Nanobody variants against a putative phage metallopeptidase

The nanobody covered a helix near the target's N terminus, the proline-containing loop after it, and the C-terminal helix and tail, a surface mixing hydrophobic and charged side chains. The target was a bacterial putative phage metallopeptidase domain-containing protein. All structures and outcomes here were predicted rather than measured, and real binding may differ.

Target sequence: MAKLKSQRLEWEKAEDITHSLREILLKLDLPHIDPYRIFCFRTQGSKSRSYARIWSFPKIFQTALNIKPAYVIEVLSRHFDKLDHDSKKKVLIHELLHIPKNFSGALLPHRSRSRHLGKLADKLFKEYKKISNS

Starting nanobody: QVQLQESGGGLVQPGGSLRLSCAASGFTFSSYSMSWVRQAPGEGREWVSSIRASDGTILYAKSVKGRFTIARDNVKNTLYLLMDSLKSDDTAVYYCAKIRSVLKGGSTSWGQGTQVTVSS

The two are predicted to dock like this:
């Protein structure tokens, strides 16, 4: 029986994205974000139209596992990998802006943030380009 | 008023070393992340290295990693760049930058630069 499984999601560590995020964090000085507590993956096989997403780490899991706050950022290779260099940086900056100042493992409330984060991400990308334009 | 004064540039042979300094005043130096950025003639600005104020995290551009060392002295309000194994491609004006903090506000400020010339 040719019952198709949905596309299987495959995650792989994305060291290129890790390096890019650390570069962004140092050029823009986002001091509340710990660059060693952001874990980056590339996802193959997603049908999502999104370029990337960020995953929270709920407090109850942190307590149960006795682990510090952290975040996962995944890039969804189907659409993300086709972006030009500048657009990839803008997407990553936008994902970082979901992280609250207390770096708690929570995400900022979705409803209140969509337009403000987009405009802030564009402003921060312009600041990023001022530091280097090569 | 923010002031950043780079010094220590000069003419050096390939394989040589230089130490750049950036004397800072007019702001709380220890509260701001700092960067070195360079610009060769006719080229865009190339980020070299940064050091974060909050946790001391350091990152280098691939082109200089292993050869350059960034450091800061919060007592003397001075940023340093130790450059070893210099190559002709390192010829540029080197700028010190105070990085705007998203949380603390302020603005990104630049020094006037110091020329480094590596001649073969």
């Amino acid at each position: 029986m040719a019952k198709l499984k949905s596309q299987r999601l495959e995650w792989e560590k994305a060291e290129d994205i890790t390096h890019s995020l650390r570069e962004i964090l140092l050029k823009l000085d986002l001091p509340h974000i710990d660059p060693y507590r952001i874990f980056c993956f590339r996802t193959q096989g997603s049908k999502s139209r999104s370029y990337a997403r960020i995953w929270s780490f709920p407090k109850i899991f942190q307590t149960a596992l006795n682990i510090k706050p952290a975040y996962v950022i995944e890039v969804l290779s189907r659409h993300f990998d086709k972006l030009d260099h500048d657009s990839k940086k803008k997407v990553l900056i936008h994902e970082l802006l979901h992280i609250p100042k207390n770096f708690s493992g929570a995400l900022l409330p979705h409803r209140s943030r969509s337009r403000h984060l987009g405009k802030l991400a564009d402003k921060l990308f312009k600041e990023y380009k001022k530091i280097s334009n090569s | 008023q923010v002031q950043l004064q780079e010094s220590g540039g000069g003419l050096v042979q390939p394989g040589g070393s230089l130490r750049l300094s950036c004397a800072a005043s007019g702001f709380t130096f220890s509260s701001y992340s700092m960067s070195w950025v360079r610009q060769a003639p006719g080229e865009g600005r190339e980020w070299v290295s940064s050091i974060r104020a909050s946790d001391g995290t350091i990152l280098y551009a691939k082109s200089v990693k292993g050869r350059f060392t960034i450091a800061r002295d919060n007592v003397k309000n001075t940023l340093y760049l130790l450059m070893d194994s210099l190559k002709s491609d390192d010829t540029a004006v080197y700028y010190c930058a105070k990085i705007r903090s998203v949380l603390k506000g302020g603005s990104t400020s630049w020094g006037q630069g110091t020329q480094v010339t590596v001649s073969s």

Numbering was sequential along each chain, with no antibody scheme. Each design was built from and compared with the template, the best design so far.

Design 1 changed R to I at position 52 in CDR2 and I to Y at position 99 in CDR3. Binder R52 had touched target L26, P31 and P35 and hydrogen-bonded to the loop backbone, while I99 had met target I131. The predicted grip loosened sharply, and no reliable pose emerged. Isoleucine cannot supply those hydrogen bonds, although either mutation could have been responsible.

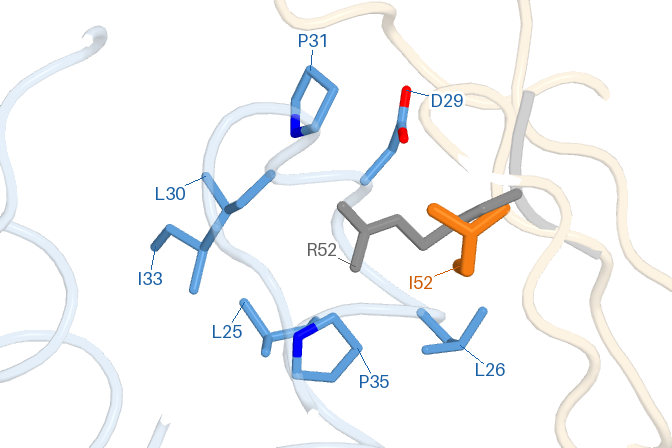
R to I at position 52, overlaid on the template's pose, with the old side chain gray, the new one orange and target residues, including L26, P31 and I33, blue. Each close-up shows one of several predicted models, with close polar atoms joined by dashes; only those that persist from model to model count as bonds in the text.

Design 2 changed S to N at position 50 in CDR2 and I to L at position 99. The old residues had rested on target L26 and I131, respectively. Modelled recognition was much poorer. With no dependable pose, the contacts offered no explanation.

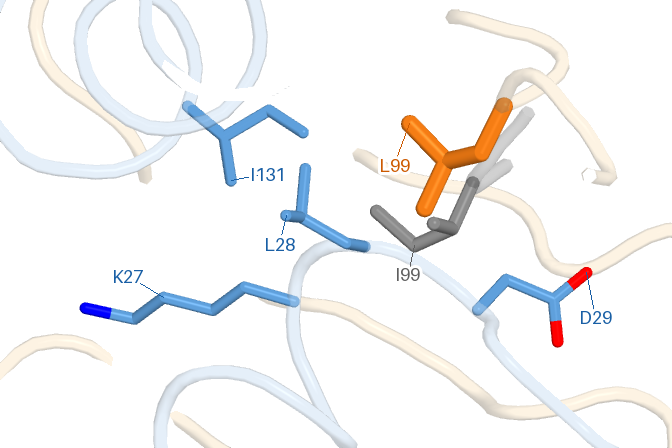
I to L at position 99, near target K27, D29 and I131.

Design 3 changed D to E at position 55 in CDR2 and L to I at position 103 in CDR3. The aspartate had sat near the like-charged target D34, and the leucine against target P31 and K101. Our model estimated greatly diminished binding and could not place the nanobody reliably. Glutamate kept the negative charge, and isoleucine's branch near the backbone may have fitted poorly.

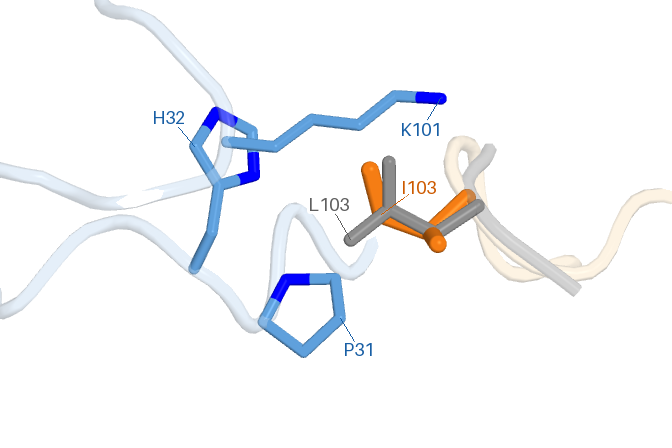
L to I at position 103, near target P31, H32 and K101.

Design 4 changed R to V at position 52 and T to V at position 57, both in CDR2. The arginine had held the target's loop backbone, and the threonine had touched target P35 and Y36. Computed binding was far worse, and the pose was uncertain. Losing arginine's reach and hydrogen bonds was again a plausible cause.

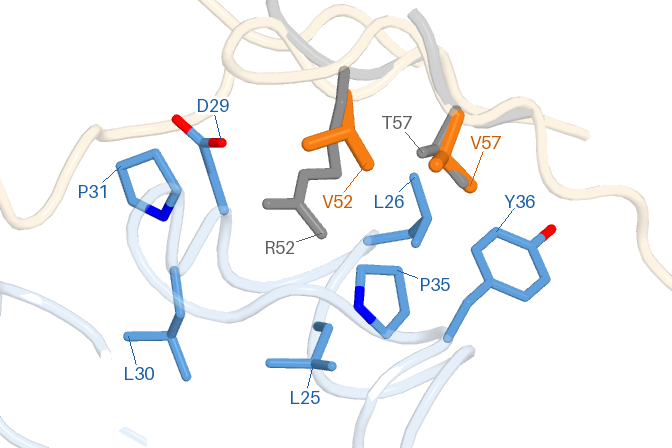
R to V at position 52 and T to V at position 57, overlaid on the template's pose near target P31, P35 and Y36.

Design 5 changed S to I at position 50 and T to F at position 57, replacing small residues that lay against target L26 and against target P35 and Y36. In this binder, the pair boosted predicted binding, and the design became the template. Binder I50 added target K27, while F57 spanned from target P35 and Y36 to R22 and L26 on the helix. Burying more nonpolar surface probably outweighed the hydrogen bonds lost to target D29 and P31.

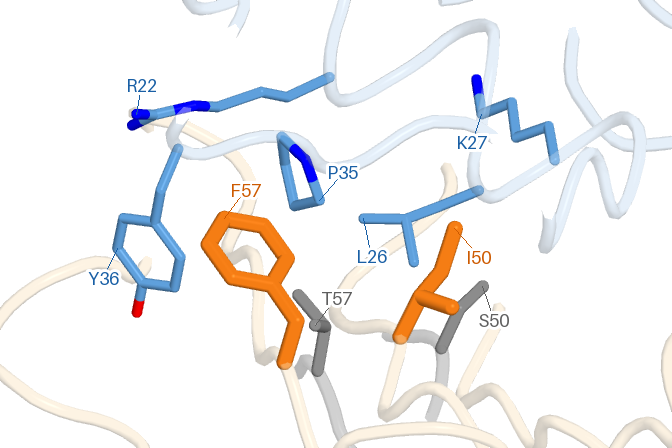
T to F at position 57 and S to I at position 50, near target R22, L26, K27, P35 and Y36.

Design 6 changed S to G at position 107 and T to V at position 108, both in CDR3. The serine had made no lasting contact, and the threonine had only grazed target I131. The modelled grip tightened, and both mutations were carried forward. Binder V108 settled against target I131, which W110 released, while G107 still had no steady partner. Exchanging a hydroxyl for a methyl likely suited this hydrophobic spot, and glycine may have helped the loop adjust.

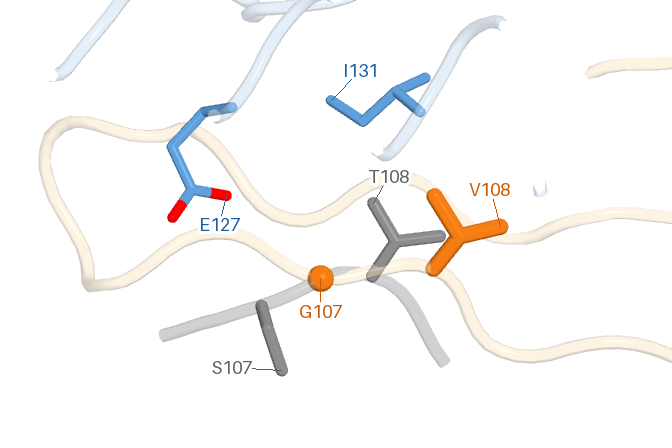
T to V at position 108 and S to G at position 107, near target E127 and I131.

Design 7 changed S to N at position 54 in CDR2 and V to I at position 102 in CDR3. The serine had brushed target P31, and the valine had nestled among target L28, L124 and E127, with a backbone hydrogen bond to L28. Predicted recognition was about the same, so the template stayed. Binder N54 hydrogen-bonded to the backbone of target P31 and I102 reached target L30, but these additions apparently brought no net benefit.

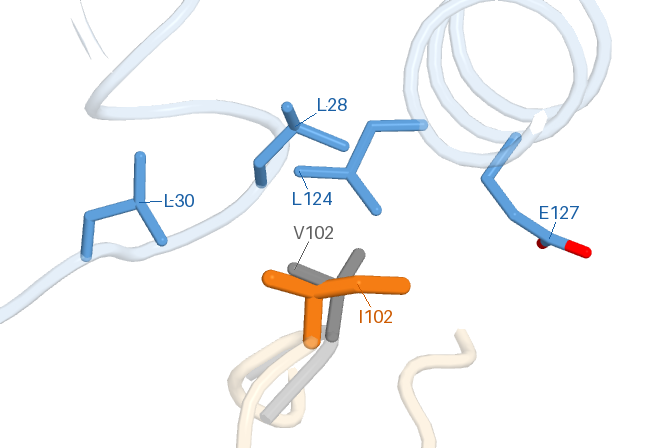
V to I at position 102, near target L28, L30, L124 and E127.

Design 8 changed S to Y at position 54 and L to F at position 59 in CDR2. The serine had skimmed target P31, and the leucine had lain along target H19, R22 and E23. Our model estimated essentially unchanged binding, and neither mutation was kept. Binder Y54 leaned on target P31 and F59 retained leucine's partners, suggesting room for rings but little reward.

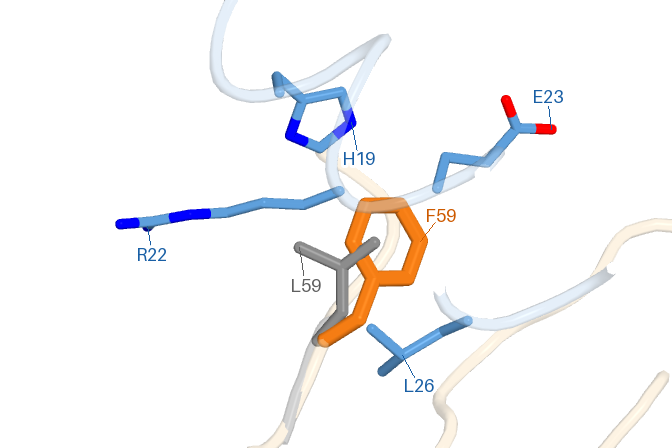
L to F at position 59, near target H19, R22 and E23.

Design 9 changed D to N at position 55 and L to Y at position 103. The aspartate had been close to target D34, and the leucine had touched target L30. Computed binding was worse. Binder N55 bonded to the backbone of target P31, and Y103 spread over target L30, P31, H32 and K101. However, the pose shifted and binder F57 left the helix, which may have cost more than removing the charge repulsion gained.

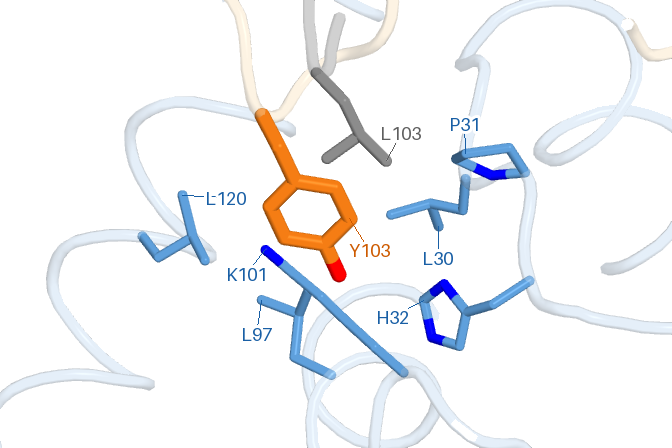
L to Y at position 103, near target L30, P31, H32 and K101.

Design 10 changed F to L at position 57 and I to Y at position 99. The phenylalanine had bridged the target's helix and loop, while the isoleucine had lightly touched target L26, K27 and D29. These mutations strongly reduced predicted binding. Binder Y99 met target K27, but L57 kept only target P35 and Y36. Leucine seemed too small for the bridge, though tyrosine's bulk may also have hurt.

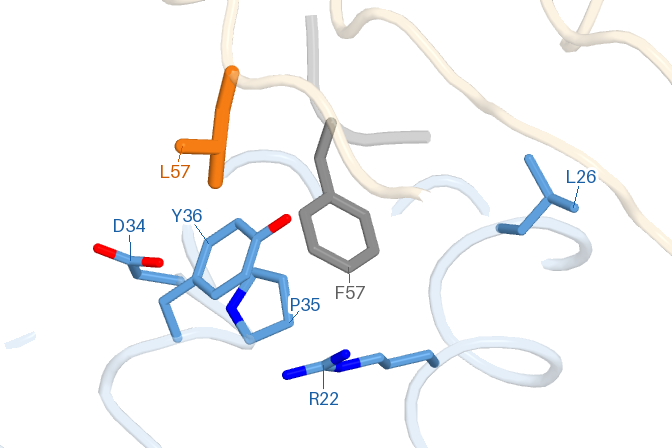
F to L at position 57, near target R22, L26, P35 and Y36.

Design 11 changed R to I at position 52 and F to Y at position 57. The arginine had bonded to the backbone of target L30 and I33, and the ring had covered target R22, L26, P35 and Y36. The expected grip loosened greatly, leaving no trustworthy pose. Arginine's loss could have sufficed, so the added hydroxyl could not be judged.

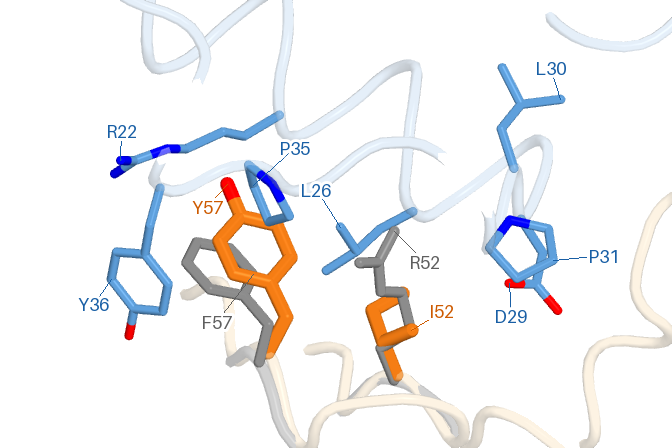
R to I at position 52 and F to Y at position 57, overlaid on the template's pose near target R22, L26, L30 and P35.

Design 12 changed R to I at position 52 and I to H at position 99. The former had anchored the target's loop, and the latter had grazed target L26, K27 and D29. Modelled recognition was far poorer, with no settled pose. The similar result with different partner mutations pointed toward the missing arginine.

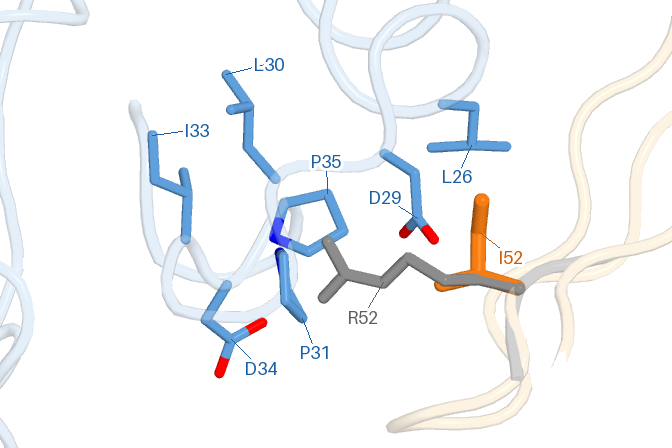
R to I at position 52, overlaid on the template's pose near target L30, I33 and P35.

Design 13 changed S to T at position 33 in CDR1 and F to S at position 57. The serine had just reached target D29, and the ring had lain across helix and loop. Our model estimated much weaker binding. In a shifted pose, binder T33 hydrogen-bonded to target D29, but S57 found no stable partner. Losing the aromatic surface was the likelier cause.

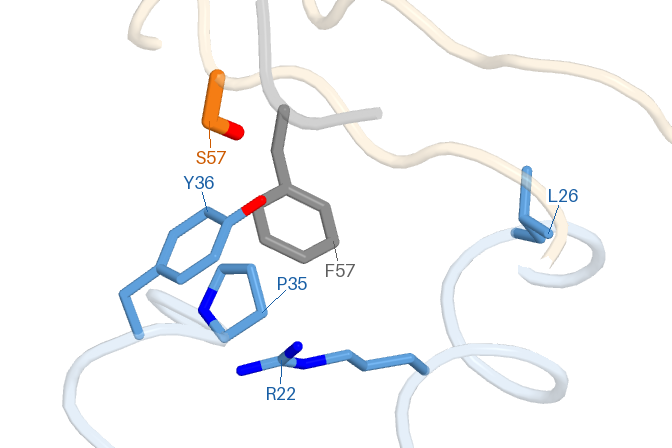
F to S at position 57, near target R22, L26, P35 and Y36.

Design 14 changed I to S at position 50 and S to K at position 54. The isoleucine had rested on target L26, and the serine had brushed target P31. Computed binding was better, making this the template. Binder S50 still met target L26, K54 lay against target P31 and bonded to its backbone, and framework R45 gained hydrogen bonds to target K130 and N133. Asparagine had made the same P31 contacts in design 7, so lysine's charge may have mattered, especially as binder D55 no longer crowded target D34. The restored serine could also have contributed.

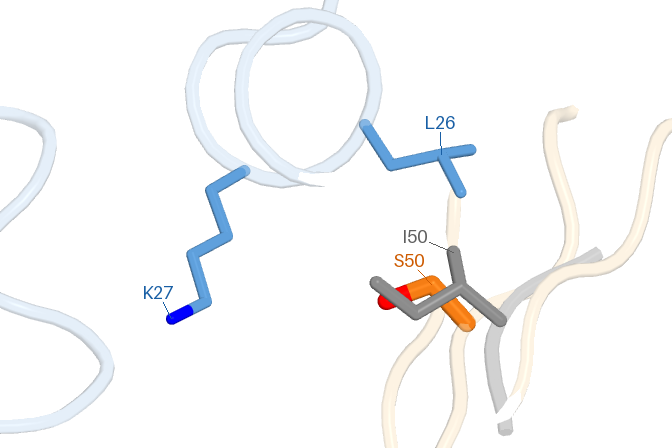
I to S at position 50, near target L26 and K27.

Design 15 changed R to K at position 52 and S to R at position 101 in CDR3. The arginine had touched target L25 and L26 and held the loop backbone, while the serine had bonded to the backbone of target D29. The pair severely reduced predicted binding, and no reliable pose remained. Lysine may have lacked arginine's spread of hydrogen-bond donors, or position 101 may have lacked room.

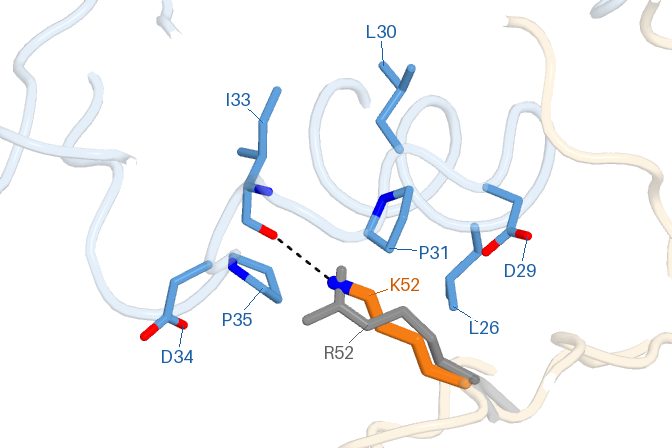
R to K at position 52, near target L26, L30 and I33.

Design 16 changed S to N at position 33 and V to L at position 102. The serine had hydrogen-bonded to target D29, and the valine had sat among target L28, L124 and E127. The modelled grip loosened markedly. Binder N33 kept the bond to target D29 and added one to the L26 backbone, while L102 kept its neighbours but lost the backbone bond to target L28. That loss, or crowding at binder position 33, may have been responsible.

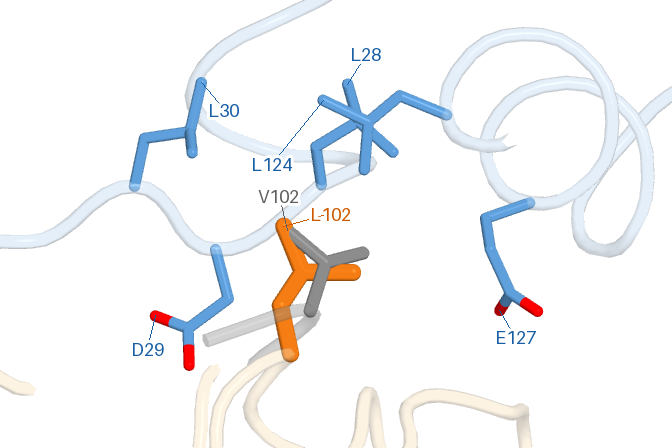
V to L at position 102, near target L28, L124 and E127.

Design 14 was the best overall, with far better predicted binding than the start. It differed by K54, F57, G107 and V108, position 50 having returned to serine.

Final nanobody: QVQLQESGGGLVQPGGSLRLSCAASGFTFSSYSMSWVRQAPGEGREWVSSIRAKDGFILYAKSVKGRFTIARDNVKNTLYLLMDSLKSDDTAVYYCAKIRSVLKGGGVSWGQGTQVTVSS

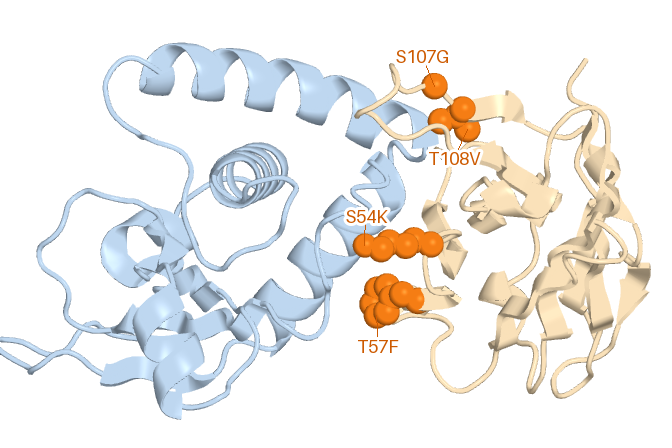
The final complex, with the target pale blue, the binder pale orange and side chains that differ from the start as orange spheres.

The predictions favored a binder with arginine at 52 to hydrogen-bond to the target's loop backbone, and phenylalanine at 57 to join that loop to the helix. They also favored K54 beside target P31, together with S50, and nonpolar V108 on target I131, together with G107. Binder S33 and S101 supplied small polar partners for target D29, V102 paired with the backbone of target L28, L59 and W47 covered the first helix, and R45 held the tail. Positions 54 and 59 tolerated larger residues. Designs that replaced R52, shrank F57, enlarged S33, or altered I99 or D55 with L103 all fared worse, though mutations always came in pairs and individual blame remained an inference. Extra contacts alone did not ensure better predicted binding.